Interviewer: The target is a DUF4382 domain-containing protein from Acidobacteriota.
Target sequence: MIHTFSKRQSAALLLIPMLALAGCKRKETVKVEQTDEEGPRLASTVHTGDPKSDTQLVNGFYAIEQNAWRWTAQRFSVVLRPPAGGAQRGATLNLQLTVPDATIAKLKTIALTATIGGVMLPPETYTQPGQYTYTRDVAPNLLTSEAVRIDFQTDKSLPPGTADARELGVIVAAVGLDAK
Starting binder: QAQDYTEEEERAFEEFMERFFRENPEALKIPLGGAKGVRLFQRFLRKKIREGKITLEQARLFFRMFLLKYVSQ

Backbone model:
């Protein structure tokens, strides 16, 4: 009789949801938290090629180029959420930047400084064109808020001119605070 | 020169902030750039989107202006 096997099929179906819980629950949990997607949220890492990045790129970033990156002015700022555990263990600041050929041809060198909470992190000087990551440790006591502002500055910029009316610092693809 | 906001946008943000403080008077007594202030403002943005008072794009603009003004200190 088929009726005796229907209970076993029901039990098997219950086991399938338990396996889905293990595999899909991270997506369901993230999706439930993302159902607040009606409003903007803060990320610990921002990709400048994403149109949503405008919210956290609060000063000194120009428009998206190639769906991948943005030029900056000489001074530029972001607001980031500290990663989980940042107030206890600190975090790593990473800025993914490009120094193009024209910048070095004109300026010879360009130095980058970051400041968080009034604390200046060690500067980095670039003497060659290239793609770089500016990487610095950030102390736990600077990461106790839900929103942390990071101010970047270069020592020089390409001034506005006929070929480009913008004041130009560096090219940025991403910026974030990573967990340790 | 990376100036991001028109006078219209600044006026709209000021009007929005006046509504925010009117509906959330506790916000006058907390540091808005801190965790409680940011969460309260995000909640208010979501509320106004649900009520149809602002679009998601307007909410992103207002949040950006909020972050610059109150977290920049």
Every structure and every binding outcome discussed here is a computed prediction, not a laboratory measurement. The first mutant puts asparagine in place of both Gln3 and Asp4, isoleucine in place of Val38 and tyrosine in place of Phe66. How does it fare?

Designer: It is predicted to bind better than the starting design, so all four substitutions carry forward. Gln3, in the binder's first loop, has no steady contact. Asn3 hydrogen-bonds through its side chain to the backbone of the target's Leu57, Gly60 and Phe61, and the two backbones also pair at Phe61. A compact polar side chain plausibly suits that exposed backbone. Ile38 now rests on the target's Glu146, which Val38 only grazes, while positions 4 and 66 touch nothing steadily. The gain belongs to the group, not to any one member.

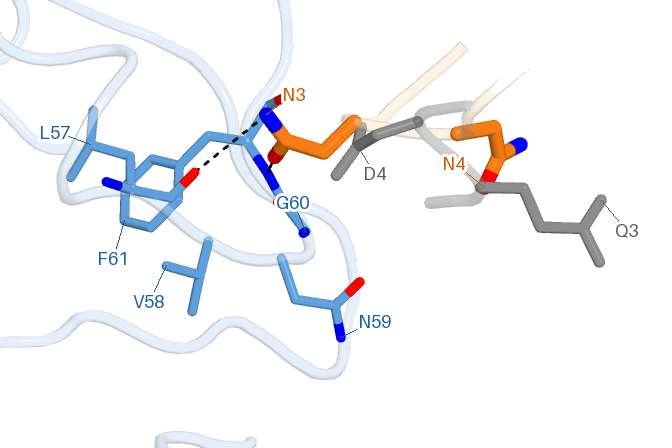
Asparagine in place of Gln3 and Asp4, old side chains gray and new ones orange, near the target's Leu57 to Phe61 in blue. The close-ups each come from a single predicted structure, whose polar contacts are dashed; only those that persist from model to model count as bonds in the text.

Interviewer: Next, leucine in place of Arg60 and isoleucine in place of Leu67, both on the fourth helix. What happens?

Designer: Predicted affinity is far lower, and the incumbent stays. In the incumbent, Arg60 lies against the target's Lys52, and Leu67 fills a patch formed by Leu42, Thr55 and Val79. The model finds no placement it trusts for the mutant, so there are no new contacts to compare and no way to divide the blame.

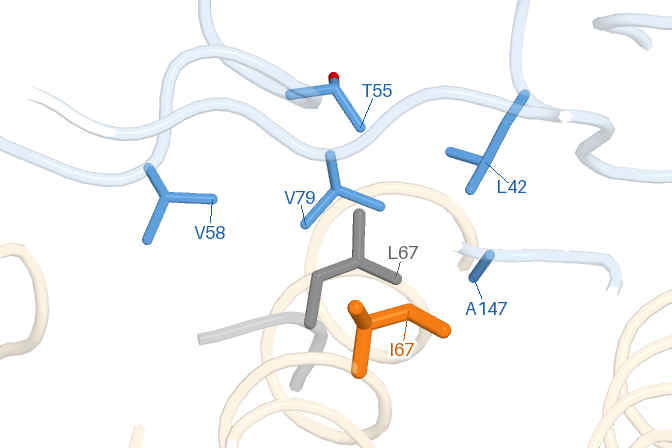
Isoleucine in place of Leu67, near the target's Leu42, Thr55 and Val79.

Interviewer: How about methionine in place of Ala35 and leucine in place of Phe63?

Designer: This mutant is less likely to bind, by the model, and is dropped. Met35 still sits on the target's Glu146. Phe63 covers Pro40 and Thr55, but Leu63 keeps only Thr55. The binder also shifts: Leu45 leaves Pro40, Leu56 leaves Gly39 and Arg46 leaves Glu38. Those wider losses may outweigh a new hydrogen bond from Tyr5 to the backbone of the target's Val58.

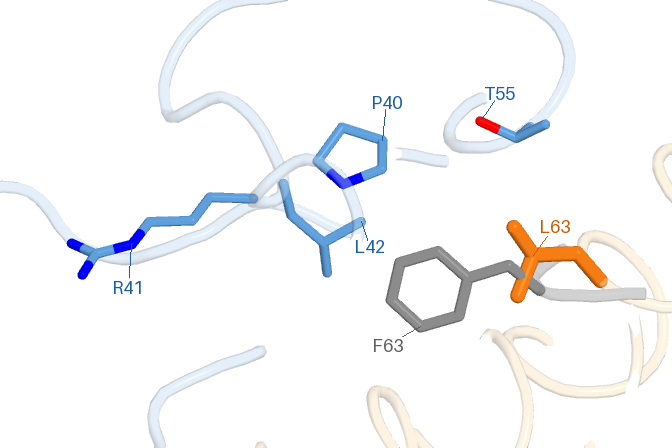
Leucine in place of Phe63, near the target's Pro40, Leu42 and Thr55.

Interviewer: Now glutamate in place of Gly34 and arginine in place of Ile38. Where does that lead?

Designer: To a mutant computed to be unfavorable against the incumbent, which remains. The new side chains do find partners: Glu34 hydrogen-bonds to the target's Ser145, and Arg38 forms a salt bridge with Glu146 while lying on Leu42. But the pose moves. Gln42 gives up its hydrogen bond to the backbone of Pro40, and Leu45 and Leu56 lose Pro40 and Gly39. The added polar links probably don't repay that.

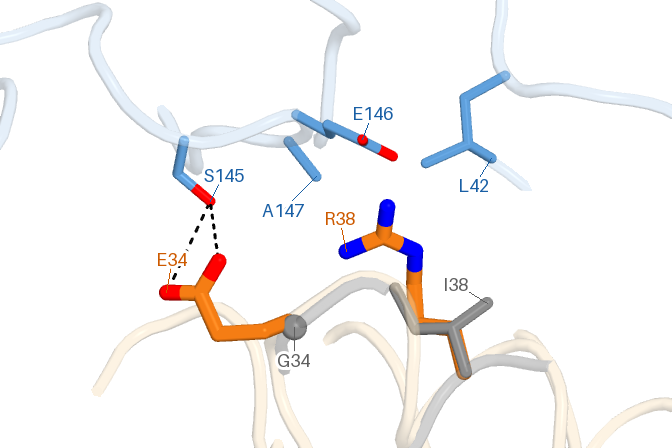
Arginine in place of Ile38 and glutamate in place of Gly34, near the target's Leu42, Ser145 and Glu146.

Interviewer: What do valine in place of Ala35 and glycine in place of Ser72 do?

Designer: They are predicted to bind worse as a pair, and neither is kept. Val35 rests on the target's Glu146 just as Ala35 does, and position 72 grazes Arg149 either way. Arg64 loses its hydrogen bond to the backbone of Asp54, while Leu68 gains one from its own backbone to Arg149. These contacts don't clearly explain the result.

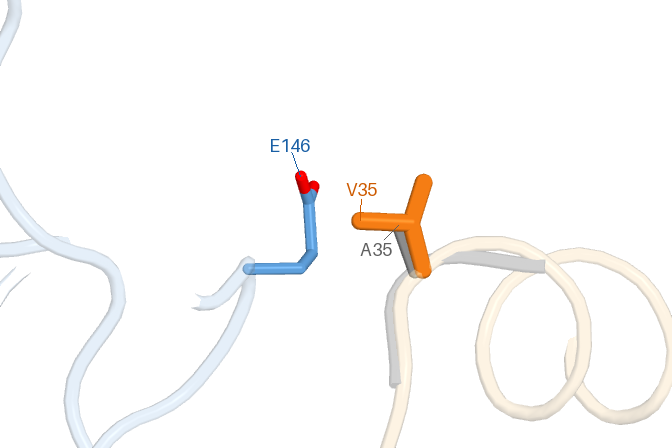
Valine in place of Ala35, near the target's Glu146.

Interviewer: And isoleucine in place of Val71 with tyrosine in place of Gln73, at the tail?

Designer: Predicted affinity is essentially unchanged, so the incumbent stands. Val71 and Ile71 cover the same target residues, Val79, Ala147 and Val148, as one might expect of two similar greasy side chains. Gln73 only brushes the target's Gly117, Gly118, Arg149 and Asp151; Tyr73 settles on Gly117.

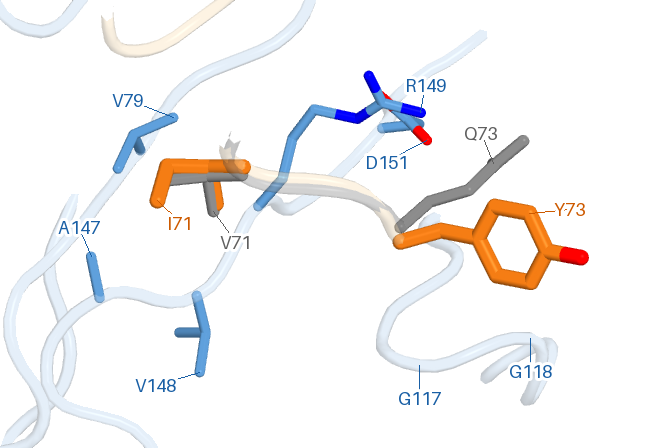
Isoleucine in place of Val71 and tyrosine in place of Gln73, near the target's Val79, Gly117 and Ala147.

Interviewer: Consider asparagine in place of Arg39 and proline in place of Leu68.

Designer: By the model, this mutant is much less likely to bind, and it goes no further. Arg39 lightly touches the target's Glu146, and Leu68 covers Val58 from the fourth helix. No trustworthy pose emerges afterward. Proline fits poorly within a helix, which may contribute, but losing the positive charge at 39 could matter too.

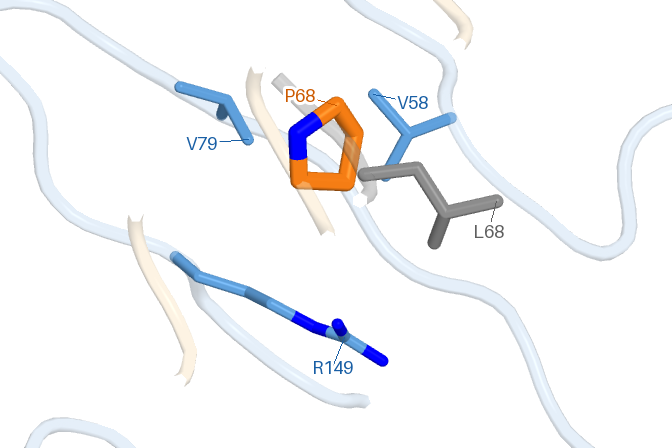
Proline in place of Leu68, laid onto the earlier pose, near the target's Val58, Val79 and Arg149.

Interviewer: What about valine in place of Leu56 and histidine in place of Arg64?

Designer: The pair is computed to be strongly unfavorable, leaving the incumbent in place. Leu56 rests on the target's Gly39. Arg64 hydrogen-bonds to the backbone of Asp54 and lies over Thr55 and Val58. The model cannot place the mutant with confidence; histidine's shorter, less positively charged side chain may be a poor stand-in for arginine.

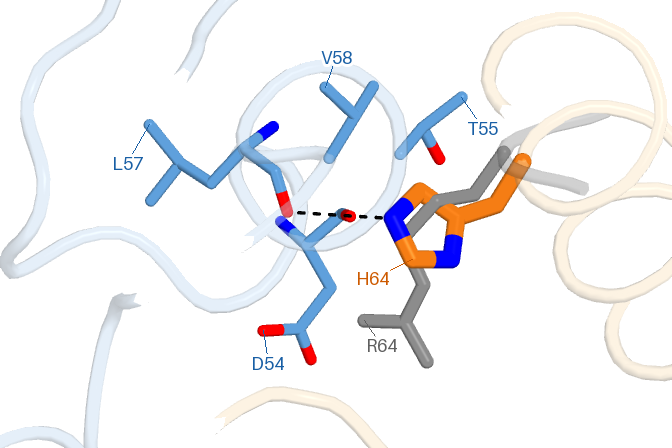
Histidine in place of Arg64, near the target's Asp54, Thr55 and Val58.

Interviewer: Then methionine in place of Asn3 and tryptophan in place of Arg64?

Designer: Predicted affinity drops sharply, and both are discarded. Asn3 holds the backbone of the target's Leu57, Gly60 and Phe61, and methionine's nonpolar side chain cannot replace those hydrogen bonds. Tryptophan, for its part, lacks arginine's charge. With no reliable pose, the two effects can't be separated.

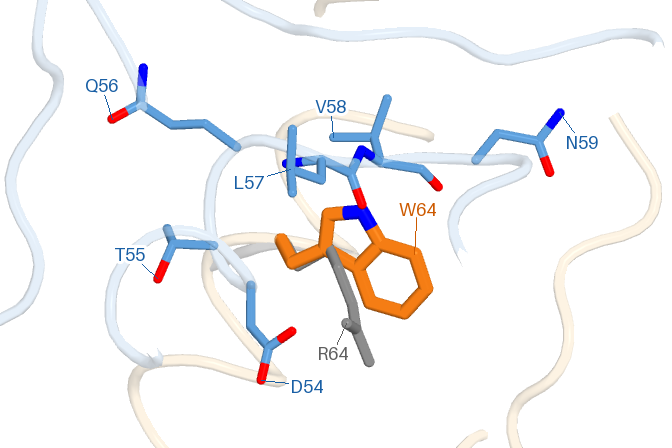
Tryptophan in place of Arg64, laid onto the earlier pose, near the target's Asp54, Thr55 and Val58.

Interviewer: Next comes arginine in place of Ile49 and threonine in place of Phe63.

Designer: The model expects binding about equal to the incumbent's, which is retained. Ile49 merely brushes the target's Glu38 and Gly39, and Arg49 reaches nothing steadily. Thr63 keeps Thr55 but not Pro40. As the pose shifts, Ala2 leaves Gly60 and Tyr62, while Tyr5 bonds to the backbone of Val58 and Arg60 moves onto Thr55. Gains and losses may simply cancel.

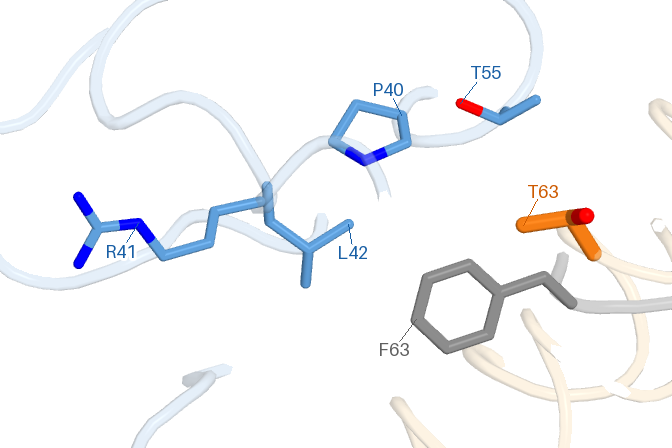
Threonine in place of Phe63, near the target's Pro40, Leu42 and Thr55.

Interviewer: Four at once: lysine in place of Asn3, tyrosine in place of Ala35, phenylalanine in place of Leu56 and lysine in place of Leu68. The result?

Designer: A mutant predicted to bind far worse, so none is adopted. Lys3 has no steady contact, and the whole set of hydrogen bonds made by Asn3 disappears, a likely part of the loss. Tyr35 stays on the target's Glu146, Phe56 moves from Gly39 to Glu38, and Lys68 still covers Val58 while its backbone bonds to Arg149. With four changes, none can be singled out.

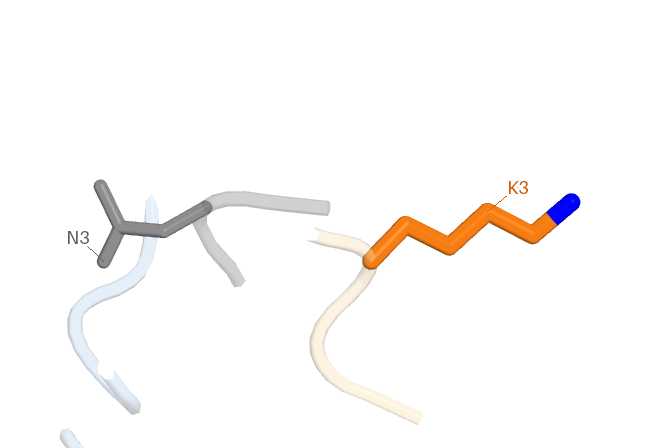
Lysine in place of Asn3, with no target residue close enough to be drawn.

Interviewer: How does arginine in place of Ala35 with valine in place of Leu68 compare?

Designer: It is computed to be neither better nor worse, and the incumbent holds. Arg35 adds a salt bridge to the target's Glu146, as opposite charges allow, and Val68 still covers Val58. Against that, Asn3 loses its backbone pairing with Phe61, and Arg64 loses its bond to the backbone of Asp54. The salt bridge may only offset these.

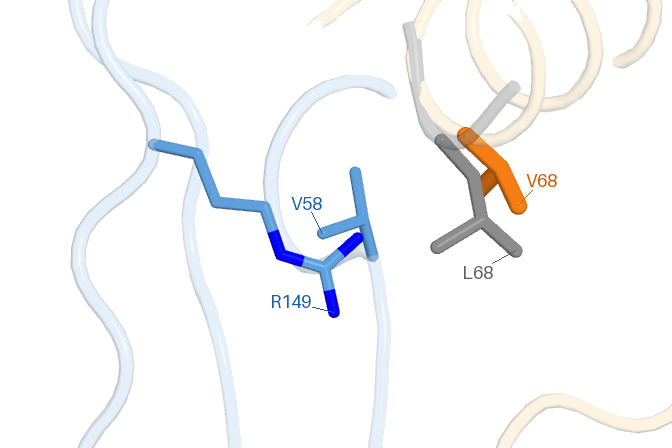
Valine in place of Leu68, near the target's Val58 and Arg149.

Interviewer: And isoleucine in place of Gly34 with glutamate in place of Arg39?

Designer: Much lower predicted affinity, so the incumbent is unchanged. Gly34 has only a slight touch on the target's Glu146, and Ile34 has no steady contact. Glu39 places a negative charge near that same Glu146, where Arg39 offers a positive one. Repulsion is a plausible cause, though position 34 changes as well.

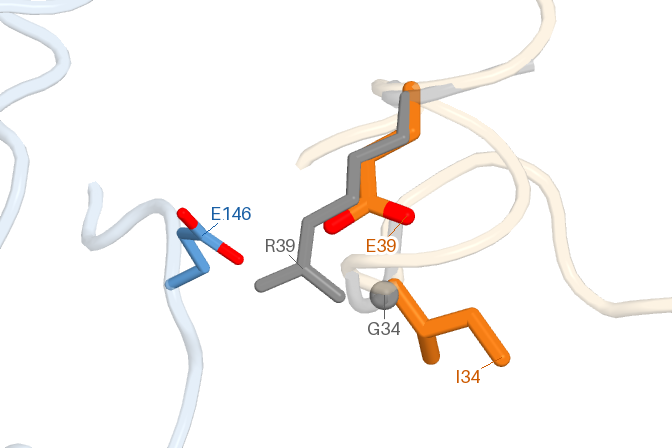
Glutamate in place of Arg39 and isoleucine in place of Gly34, near the target's Glu146.

Interviewer: Now tyrosine in place of Gln1, lysine in place of Ala2, asparagine in place of Ala59 and phenylalanine in place of Leu67.

Designer: This mutant is far less likely to bind, by the model, and is rejected. Gln1 brushes the target's Tyr62, Ala2 nestles against Gly60, Phe61 and Tyr62, Ala59 meets Pro40, and Leu67 covers Leu42, Thr55 and Val79. Larger or more polar side chains may disturb these spots, but without a dependable pose the culprit stays unknown.

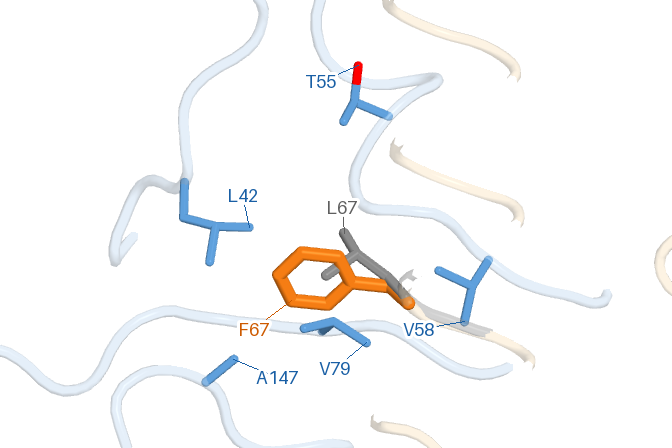
Phenylalanine in place of Leu67, laid onto the earlier pose, near the target's Leu42, Thr55 and Val79.

Interviewer: What follows from proline in place of Tyr5 and asparagine in place of Leu68?

Designer: Together they are predicted to bind better, and both join the incumbent. Asn68 still covers the target's Val58 and adds hydrogen bonds to Arg149 from both its side chain and its backbone. A polar side chain beside a charged one is a sensible match. Tyr5 only brushes Val58, and Pro5 touches nothing steadily. Arg64 loses its bond to the backbone of Asp54, evidently a tolerable cost in the model.

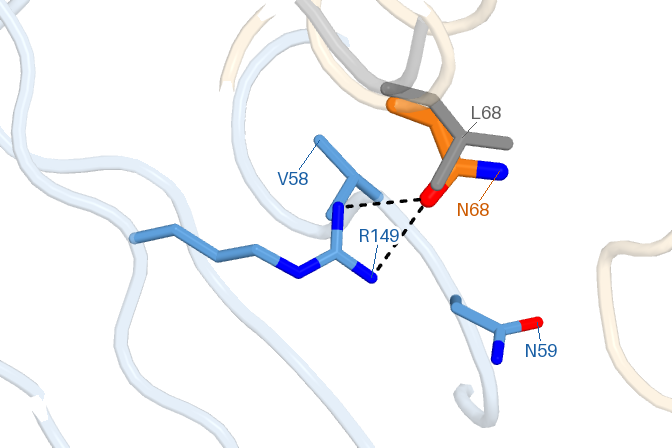
Asparagine in place of Leu68, near the target's Val58, Asn59 and Arg149.

Interviewer: Serine in place of Gln1 and glutamate in place of Lys53?

Designer: Computed to be favorable: the mutant becomes the incumbent with both substitutions. Oddly, neither new residue gains a contact. Ser1 brushes the target's Tyr62 as Gln1 does, and position 53 touches nothing steadily. The visible change is at the unaltered Gln73, whose side chain now bonds to the backbone of Thr115 and Gly118. That fits the gain, but why it follows is unclear.

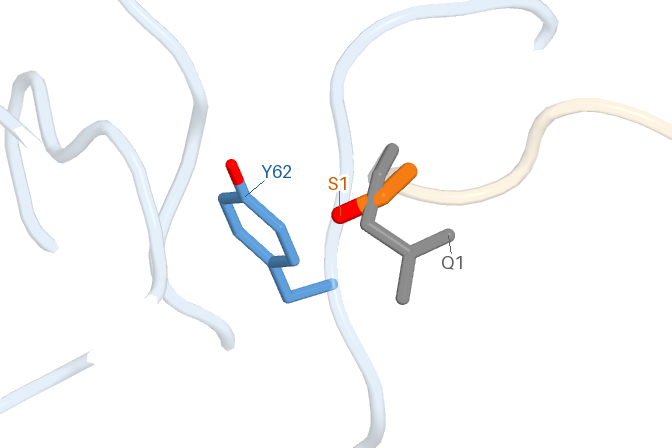
Serine in place of Gln1, near the target's Tyr62.

Interviewer: Try threonine in place of Ala35 and phenylalanine in place of Leu67.

Designer: Predicted affinity is far lower, and the incumbent is kept. Thr35 even gains a hydrogen bond to the target's Glu146, and Phe67 covers the same Leu42, Thr55 and Val79. Yet the pose shifts: Leu45 and Ala59 leave Pro40, and Leu56 leaves Gly39. Phenylalanine's extra bulk may be what pushes the helix off.

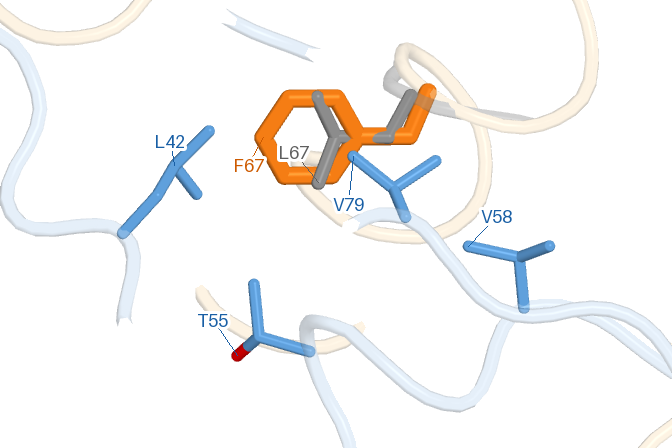
Phenylalanine in place of Leu67, near the target's Leu42, Thr55 and Val79.

Interviewer: And glutamine in place of Leu56 with isoleucine in place of Leu67?

Designer: The model expects much weaker binding, so neither is taken up. Gln56 only grazes the target's Asp36 and Gly39, and Ile67 keeps Val79 but loses Leu42 and Thr55. Ala35 also leaves Glu146, and Gln42 loses its bond to the backbone of Pro40. Isoleucine matches leucine in size but not in shape, a possible reason for the poorer cover.

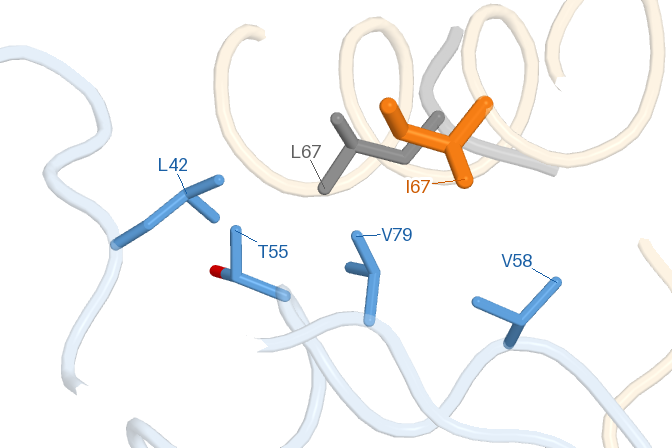
Isoleucine in place of Leu67, near the target's Leu42, Thr55 and Val79.

Interviewer: Which design is the overall best, then?

Designer: The incumbent with Ser1 and Glu53, which also carries Asn3, Asn4, Pro5, Ile38, Tyr66 and Asn68. It is predicted to bind far better than the starting design.
Final binder: SANNPTEEEERAFEEFMERFFRENPEALKIPLGGAKGIRLFQRFLRKKIREGEITLEQARLFFRMYLNKYVSQ

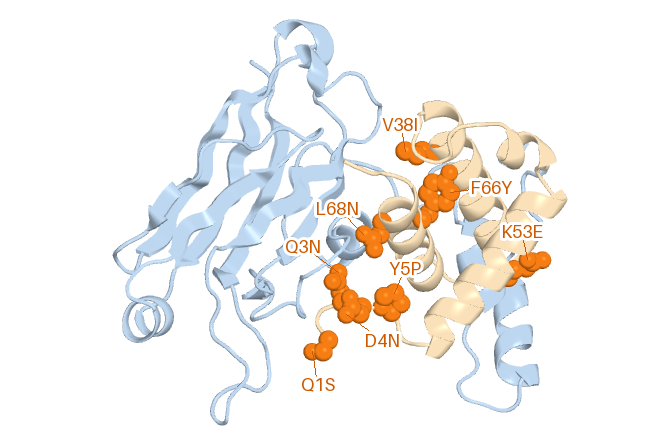
The whole final complex, target pale blue and binder pale orange, with side chains that differ from the start as orange spheres.

Interviewer: What does this target want from a binder?

Designer: The predictions favor a greasy fourth helix framed by polar contacts. Leu67 looks central: isoleucine and phenylalanine each fail twice there, always with companions. Leu56 also seems best kept, since valine, phenylalanine and glutamine all appear in much weaker mutants. Position 63 is more forgiving: threonine is tolerated, while leucine appears in a weaker mutant.

At the edges, asparagine at position 3 suits the target's exposed backbone from Leu57 to Phe61; methionine and lysine there accompany large losses. Asparagine at 68 suits Arg149, while leucine and valine look serviceable and proline is best avoided. Arginine is favored at 64, and at 39, where it faces Glu146; a negative charge there is a poor bet. Position 35 accepts alanine or arginine, but its other replacements all come with losses. Val71 can be isoleucine, and Gln73 offers useful hydrogen bonds at the tail.

Most of these lessons come from paired or larger changes, so they are leanings, not proofs. One caution recurs: a new salt bridge or hydrogen bond is not enough if the rest of the helix loses its grip.